Reading a minibinder's interface with a rubrerythrin-like protein

The surface this binder covers is mostly helical, with greasy and aromatic patches set among charged side chains. It belongs to a rubrerythrin diiron-binding domain-containing protein from an unclassified member of candidate division Zixibacteria, and the sequence shown may be just one domain of it.

The target sequence: MKDKHLTSLEALEIAIRSEIDAQSLYEELGQRTASPVVRGRFKQLLNEEKQHQTILEEMHNRYFPGTQIKLPPSVLPVSFSTKEKRINKSVVDVLDLAIEEERRSREFYLDAAEQTPEPSGKRMFRFLADMEYSHQMRLQAEVELCKKYPAYFCEGQEPWKPEQTMRKK

The starting binder, 77 residues long: QGMTLEELALKVLVQYAEKILKQAKEKGENAAKAVLDFLNNGKAFNSFMSKAKSIIEERGLDNLTDEQAAEIVAEIV

Folding the sequences together gives this model.
């Protein structure tokens, strides 16, 4: 049955689950790419999503003191939690998956801000939406750079690709 | 017909990333790392994007050539 309205507690618990899922996604995507450059990018995103989880848990404790956080089930696709076809995914394919997650997270935070009447909570959700938008834009730039300069941004598909192999001038 | 703010901001961002790449190549530095260090620097990135969006909105732009995007980069940097 379609849920028309979420309580503030439900929305917050879904947000916390979303951040944990984002961390799992970026950890997995970092392990799937042979490019050290792209792997470093996902490590940074993972750390930023950990900070978002902390913010949301602090908000939960502030608004619902004494209440245990009850997380809904993960919505991450099982295919991402497996080791299947790591070598066969392109850098662009991996980046596109991350971009989709950032877009969905941003939309969720914008909706949560709209549903939160208390000004500081509303401001916090809008801040998180802005951070996800920043992540989306950075990843989209990497996709464009990968297309324009594949030797610099994509061709780290092999296990190791040192700088001297690229023959910098 | 026109490009969205998001698309225009992305075009400006890519032009700056290309400038960083070119400058790193001229200095004999790791060009890919130089670009990604900027993209991973949340403060510098957010500052750049805020300024780019502000210029795009202030001027009411709905399209950009690569040359116009590079000119906006020069105004920010």
């Amino acid at each position: 049955m379609k849920d028309k309205h979420l309580t503030s507690l439900e929305a917050l618990e879904i947000a916390i689950r979303s951040e944990i899922d984002a961390q799992s996604l970026y950890e997995e995507l970092g392990q799937r790419t042979a490019s050290p450059v792209v792997r470093g990018r996902f490590k940074q995103l993972l750390n930023e999503e950990k900070q978002h989880q902390t913010i949301l848990e602090e908000m939960h404790n502030r608004y619902f003191p004494g209440t245990q956080i009850k997380l809904p089930p993960s919505v991450l696709p099982v295919s991402f939690s497996t080791k299947e076809k790591r070598i066969n995914k392109s850098v662009v394919d991996v980046l596109d998956l991350a971009i989709e997650e950032e877009r969905r997270s941003r939309e969720f935070y914008l909706d949560a801000a709209e549903q939160t009447p208390e000004p500081s909570g509303k401001r916090m959700f809008r801040f998180l939406a802005d951070m996800e938008y920043s992540h989306q834009m950075r990843l989209q730039a990497e996709v464009e750079l990968c297309k324009k300069y594949p030797a610099y941004f994509c061709e780290g598909q092999e296990p190791w690709k040192p700088e001297q192999t690229m023959r910098k001038k | 017909q026109g490009m969205t703010l998001e698309e225009l901001a992305l075009k400006v961002l890519v032009q700056y990333a290309e400038k960083i790449l070119k400058q790193a190549k001229e200095k004999g530095e790791n060009a890919a790392k130089a670009v990604l260090d900027f993209l991973n620097n949340g403060k510098a990135f957010n500052s750049f994007m805020s300024k780019a969006k502000s210029i795009i909105e202030e001027r009411g732009l709905d399209n950009l050539t690569d040359e116009q995007a590079a000119e906006i980069v020069a105004e920010i940097v």

Every structure and every effect on binding here is a model's informed guess, computed and never measured.

The binder's first helix lies along the target from Q136 to Y152. Its second reaches the target's V37, R41, R138 and F153, and its third sits by the target's Y133, S134 and M137. Each round makes one or more changes to the incumbent, the best binder so far, and compares the result with it.

Should we expect Q1N+L21F to boost binding? Yes, a boost is predicted, and both changes are kept. Binder position 1 is in a loop and has no lasting contact with the target as either residue. Position 21, in the first helix, rests against the target's Y149, Y152 and F153 both before and after. A phenylalanine ring plausibly fits this aromatic cluster better than leucine does, though the two changes are not tried separately.

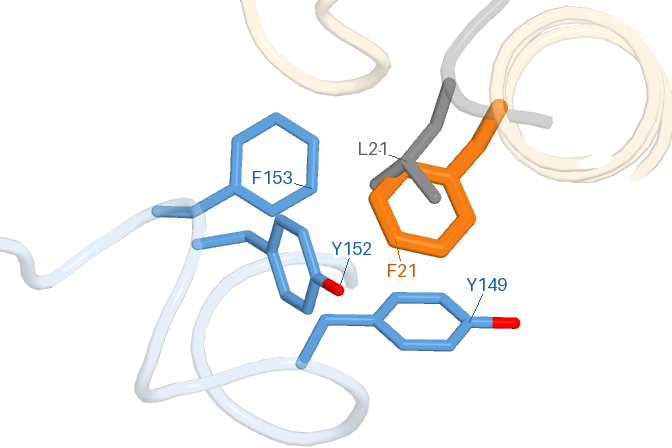
L21F beside the target's Y149, Y152 and F153, with the old side chain in gray, the new one in orange and target residues in blue. In every panel, a dashed line is a polar contact in that particular model; the text follows the consensus of the predictions, so the two can differ.

In what direction, if any, would L10K+L13Q+F45Y move binding? Downward, by prediction, so the incumbent stays. In the first helix, L10 covers the target's M137, Q140 and A141, while lysine keeps only Q140. Glutamine at 13 still touches A141 but trades leucine's contact with M137 for a hydrogen bond to its backbone. In the third helix, tyrosine at 45 holds the target's R138 but lets go of S134 and M137. All three changes add polarity around M137, which probably prefers nonpolar cover.

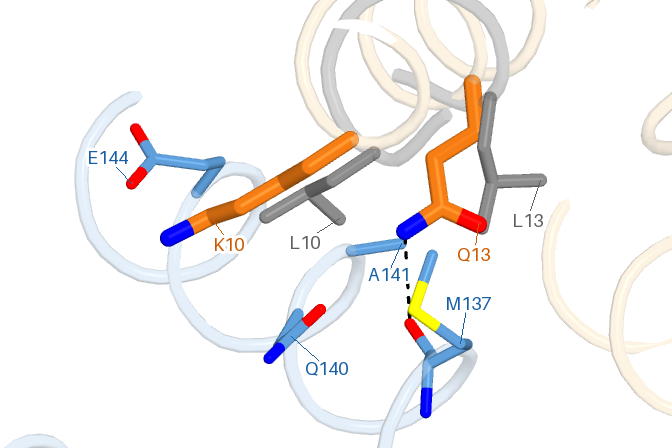
L10K and L13Q with the target's M137, Q140, A141 and E144.

Suppose K22R+L39Y were introduced. What would happen to binding? It would probably weaken a great deal, and the pair is dropped. Binder position 22 only grazes the target's Y149 either way. In the second helix, tyrosine at 39 keeps the backbone hydrogen bond to the target's R138 and adds contact with R41 and A141. Elsewhere, the binder's E6 loses its hydrogen bond to the target's Q136. The tyrosine may be awkward to accommodate, but the contacts do not explain so large a fall.

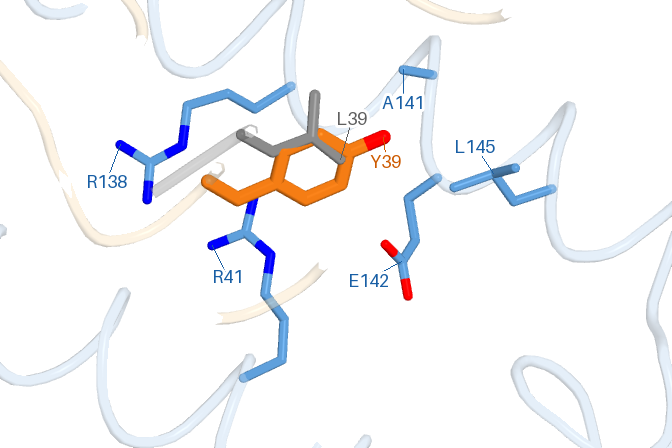
L39Y among the target's R41, R138, A141, E142 and L145.

Is predicted binding increased, decreased or unchanged by A9E? Increased, and E9 joins the incumbent. The alanine, in the first helix, hardly reaches the target's M137. Glutamate is long enough to lie against the target's Y133 and hydrogen bond to it. With only one change, the credit is clear, and the likely reason is that a nearly idle position acquires a polar partner.

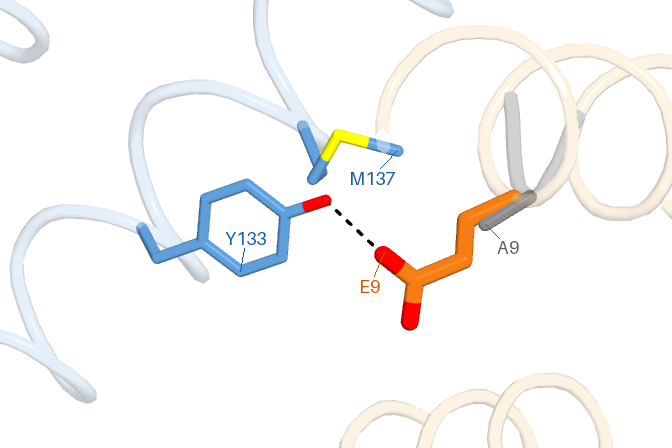
A9E with the target's Y133 and M137.

Which way does the modelled affinity move with E18K+F21A? Steeply downward, so neither is kept. The binder's E18 forms a salt bridge with the target's K148 and a hydrogen bond with Y149. Lysine gives up both and sets a positive charge beside K148. Alanine at 21 is too short to reach the target's aromatic cluster, and the binder's K25 also loses a hydrogen bond to Y152. Either change could be costly, and together they strip much of the grip from this end of the helix.

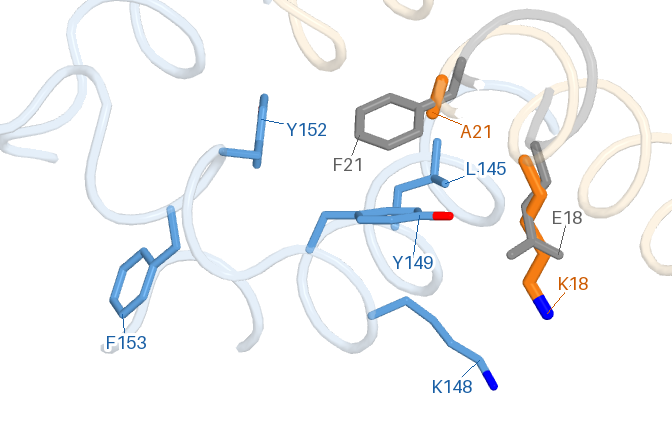
E18K and F21A with the target's L145, K148, Y149, Y152 and F153.

Should we expect F21L+L39I+N40H to strengthen binding? No, expect a decline, which leaves the incumbent in place. Leucine at 21 touches the same aromatic residues as phenylalanine, but undoes a change from an earlier gain. Isoleucine at 39 leans on the target's R138 without the backbone hydrogen bond. Histidine at 40 exchanges asparagine's hydrogen bonds to the target's R41 and Q44 for one to E142, while still touching R41. The lost bonds and the missing ring at 21 may each contribute.

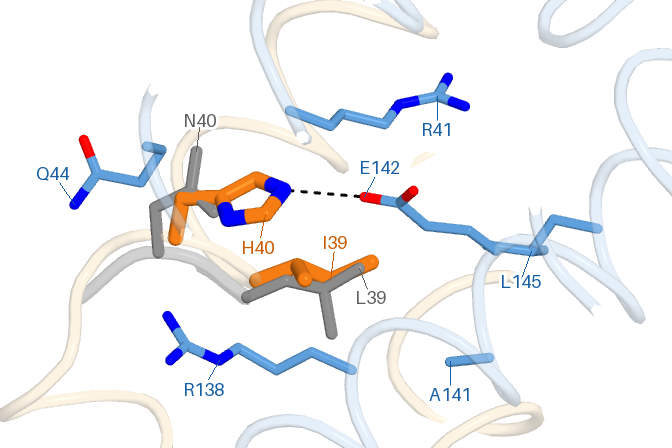
N40H and L39I with the target's R41, Q44, R138, A141, E142 and L145.

Where, if anywhere, would L10S+V14R+N40T take binding? Downward in the model, and the changes are discarded. Serine at 10 keeps the target's M137 but no longer reaches Q140 or A141. Arginine at 14 gains a salt bridge with the target's E144 and gives up valine's contact with A141. Threonine at 40 stays against R41 and Q44, with a backbone hydrogen bond to Q44 replacing asparagine's bonds. The binder's N46 also loses its hydrogen bond to the target's S134. The new salt bridge apparently cannot pay for these losses.

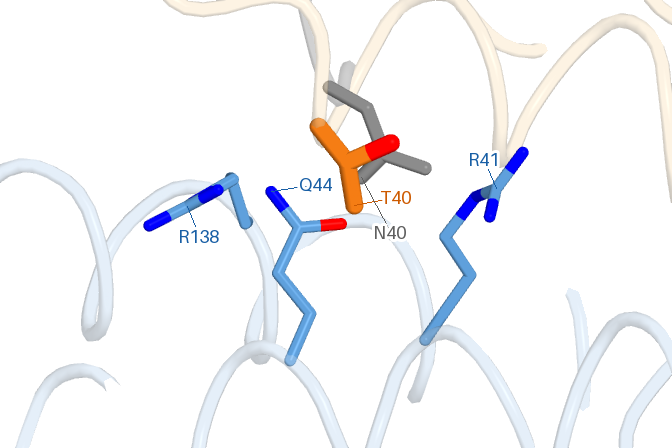
N40T with the target's R41, Q44 and R138.

Suppose the binder took on I20L+A32L+N40D. How would binding respond? It would likely improve, and all three are carried forward. Binder position 20 stays off the target. In the second helix, leucine at 32 keeps alanine's contacts with the target's Y152 and F153 and extends to V37. Aspartate at 40 is about the size of asparagine, but its charge makes salt bridges with the target's R41 and R138, at the price of sitting near the negative E48. Fuller nonpolar contact and charge pairing are both plausible causes, and this round cannot separate them.

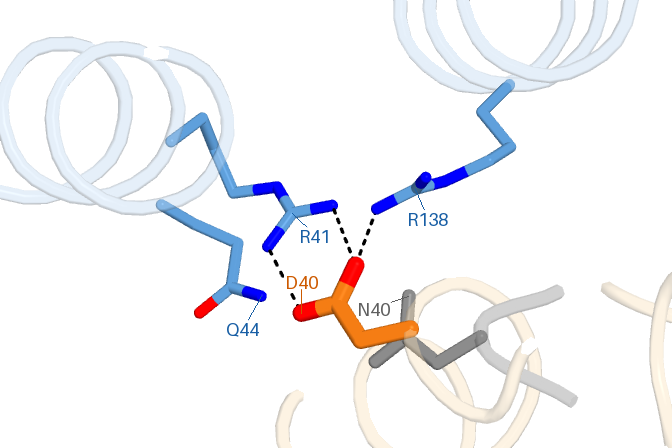
N40D with the target's R41, Q44 and R138.

Does E26I leave predicted binding increased, decreased or unchanged? Essentially unchanged, so the incumbent stands. Neither glutamate nor isoleucine at this first-helix position holds on to the target. Even a switch from charged to greasy seems to matter little where there is no partner.

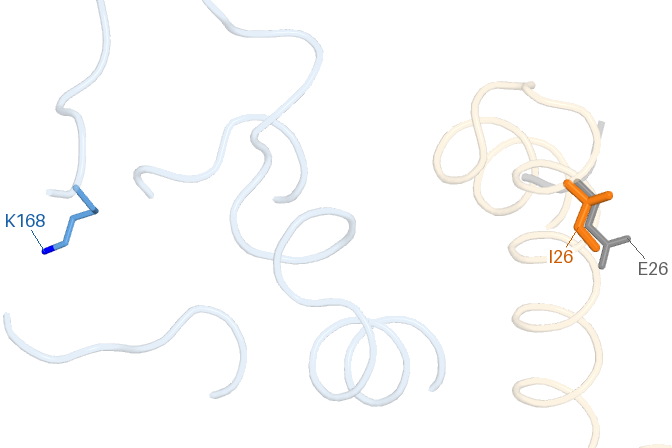
E26I shown with the target's K168.

In which direction does the computed affinity move with E6Q+L13F+V14T? Far downward, and none is kept. The binder's E6 has a salt bridge with the target's R103 in the incumbent. Glutamine keeps the hydrogen bond to Q136 but cannot pair charges. Phenylalanine at 13 shifts from the target's M137 and A141 to A141 and L145, and threonine at 14 leaves A141 and only brushes E144. Farther along, the binder's E18 loses hold of the target's Y149, which suggests that the whole first helix sits less well.

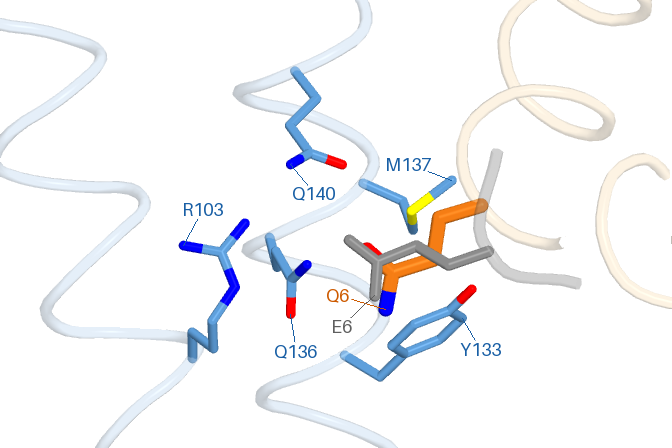
E6Q with the target's R103, Y133, Q136, M137 and Q140.

Should we expect a boost from E29Q+L39F? No, expect about the same binding, so the incumbent remains. Binder position 29 is in a loop and makes no stable contact in either form. Phenylalanine at 39 keeps the backbone hydrogen bond to the target's R138 and the contacts with R138 and E142, and adds A141 and L145. The extra contact brings no evident gain. Since a ring seems to fit here, the earlier fall with K22R+L39Y is hard to blame on bulk at 39 alone.

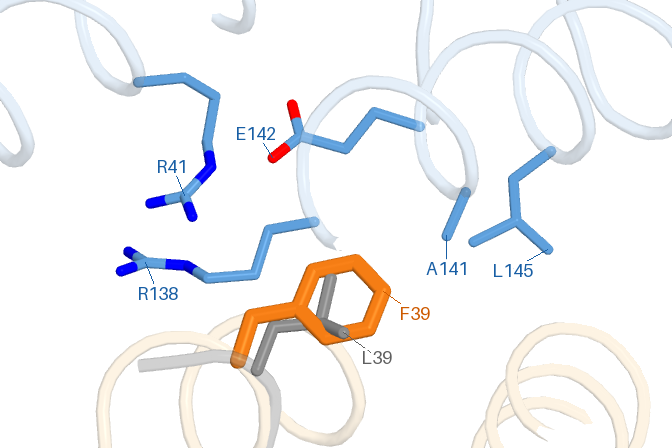
L39F among the target's R41, R138, A141, E142 and L145.

In what direction, if any, would K22H shift binding? It is predicted to stay roughly put, and K22 is retained. Where lysine only skims the target's Y149, histidine rests on it and forms a hydrogen bond. A bond at the rim of an interface competes with water, which may be why this one earns so little.

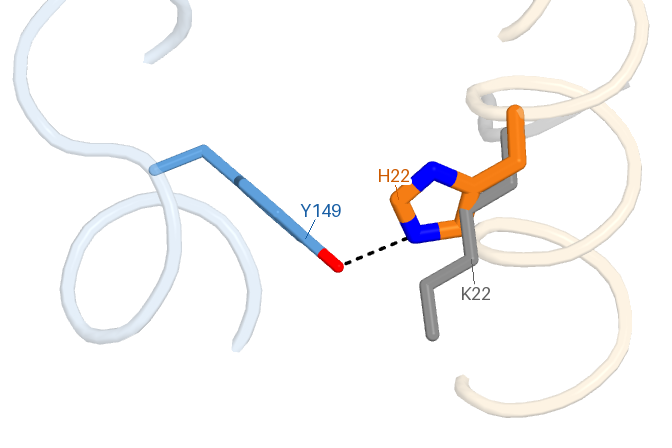
K22H beside the target's Y149.

Suppose E18M were made alone. What would become of binding? It would probably weaken, so E18 stays. Methionine lies against the target's K148 but makes neither the salt bridge to it nor the hydrogen bond to Y149. The binder's L39 also loses some contact with the target's R138 and E142. This round isolates position 18, and suggests that a side chain of similar length is no substitute for the carboxylate.

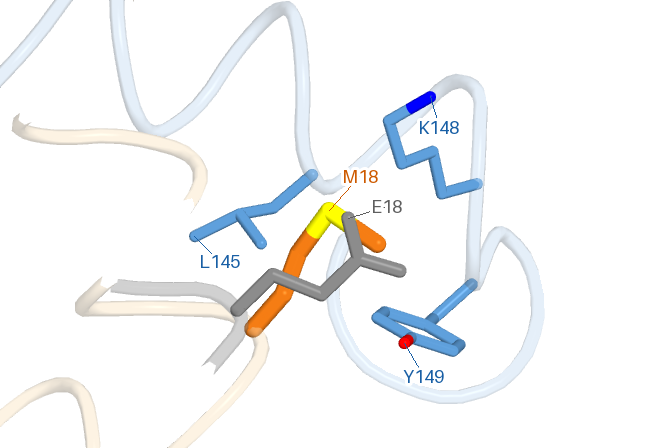
E18M with the target's L145, K148 and Y149.

Would E18M+N30H+F45Y count as increasing, decreasing or preserving predicted binding? Decreasing it sharply, and the set is dropped. M18 again lacks glutamate's polar bonds. Histidine at 30, in a binder loop, newly touches the target's W160. Tyrosine at 45 keeps phenylalanine's contacts with the target's S134 and R138, while the binder's M49 slips off M137. The fall exceeds that for E18M alone, so one or both of the other changes probably add to it.

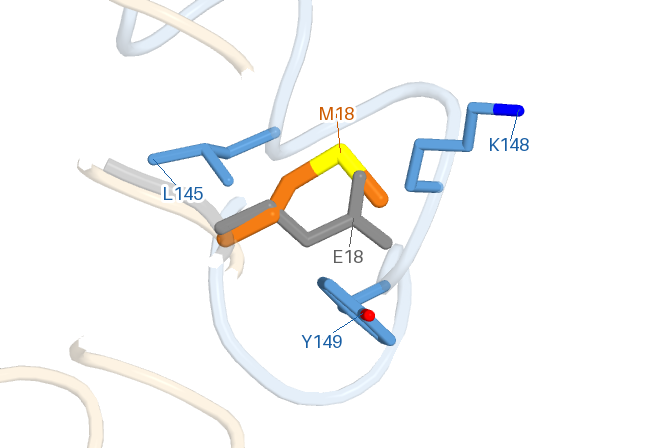
E18M, one of this round's changes, with the target's L145, K148 and Y149.

Which way does the expected affinity go with L13K? A long way down, and L13 is kept. Lysine still touches the target's A141 but loses M137. The effect spreads to the other helices, where the binder's L39 loses its backbone hydrogen bond to R138 and F45 leaves S134. A charge in this nonpolar patch probably unsettles the surrounding fit, in line with the decline in the round containing L13Q.

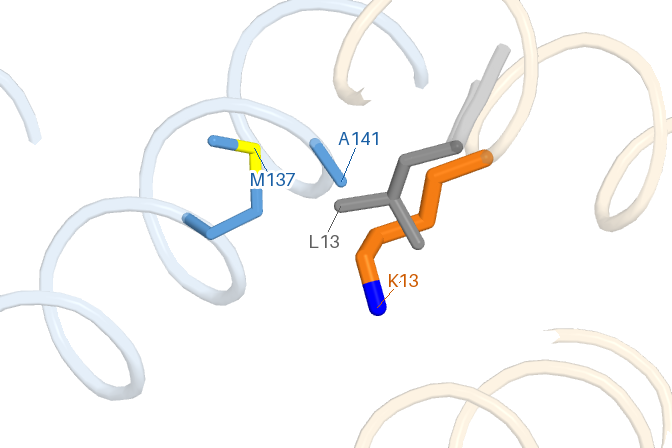
L13K with the target's M137 and A141.

The best design overall carries Q1N+A9E+I20L+L21F+A32L+N40D. It is predicted to bind far better than the start, and its interface is modelled with confidence.

Its sequence: NGMTLEELELKVLVQYAEKLFKQAKEKGENALKAVLDFLDNGKAFNSFMSKAKSIIEERGLDNLTDEQAAEIVAEIV

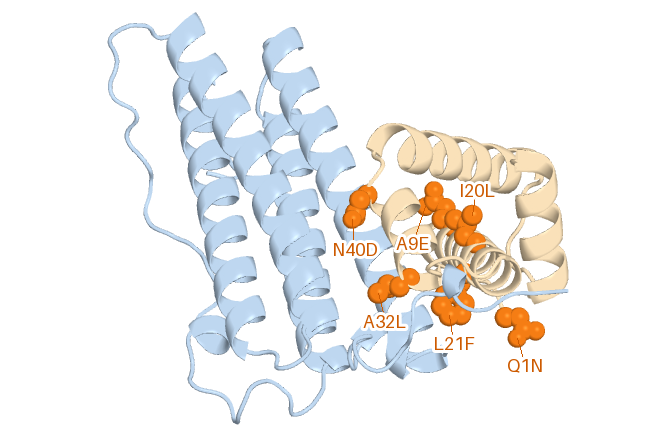
The final complex, with the target in pale blue, the binder in pale orange and the side chains that differ from the start as orange spheres.

For this target, the predictions favor nonpolar cover on two patches. The binder's L10, L13, V14 and M49 cover the area around the target's M137 and A141, with F45 alongside on S134 and R138. The binder's F21, L32 and V35 meet the aromatic cluster of Y149, Y152 and F153.

Around these patches, they favor acidic binder residues with specific target partners: E6 for R103 and Q136, E9 for Y133, E18 for K148 and Y149, and D40 for R41 and R138. At binder position 39, leucine or phenylalanine can keep the backbone hydrogen bond to R138. The support is most direct for E9, L13 and E18, each tested by a single change.

The predictions argue against a charge at 13 and against losing the acid at 18. Less directly, they disfavor polar residues at 10 and 14, a small side chain at 21, a neutral one at 6, and tyrosine at 39 or 45. Added contacts alone are no promise of better predicted binding.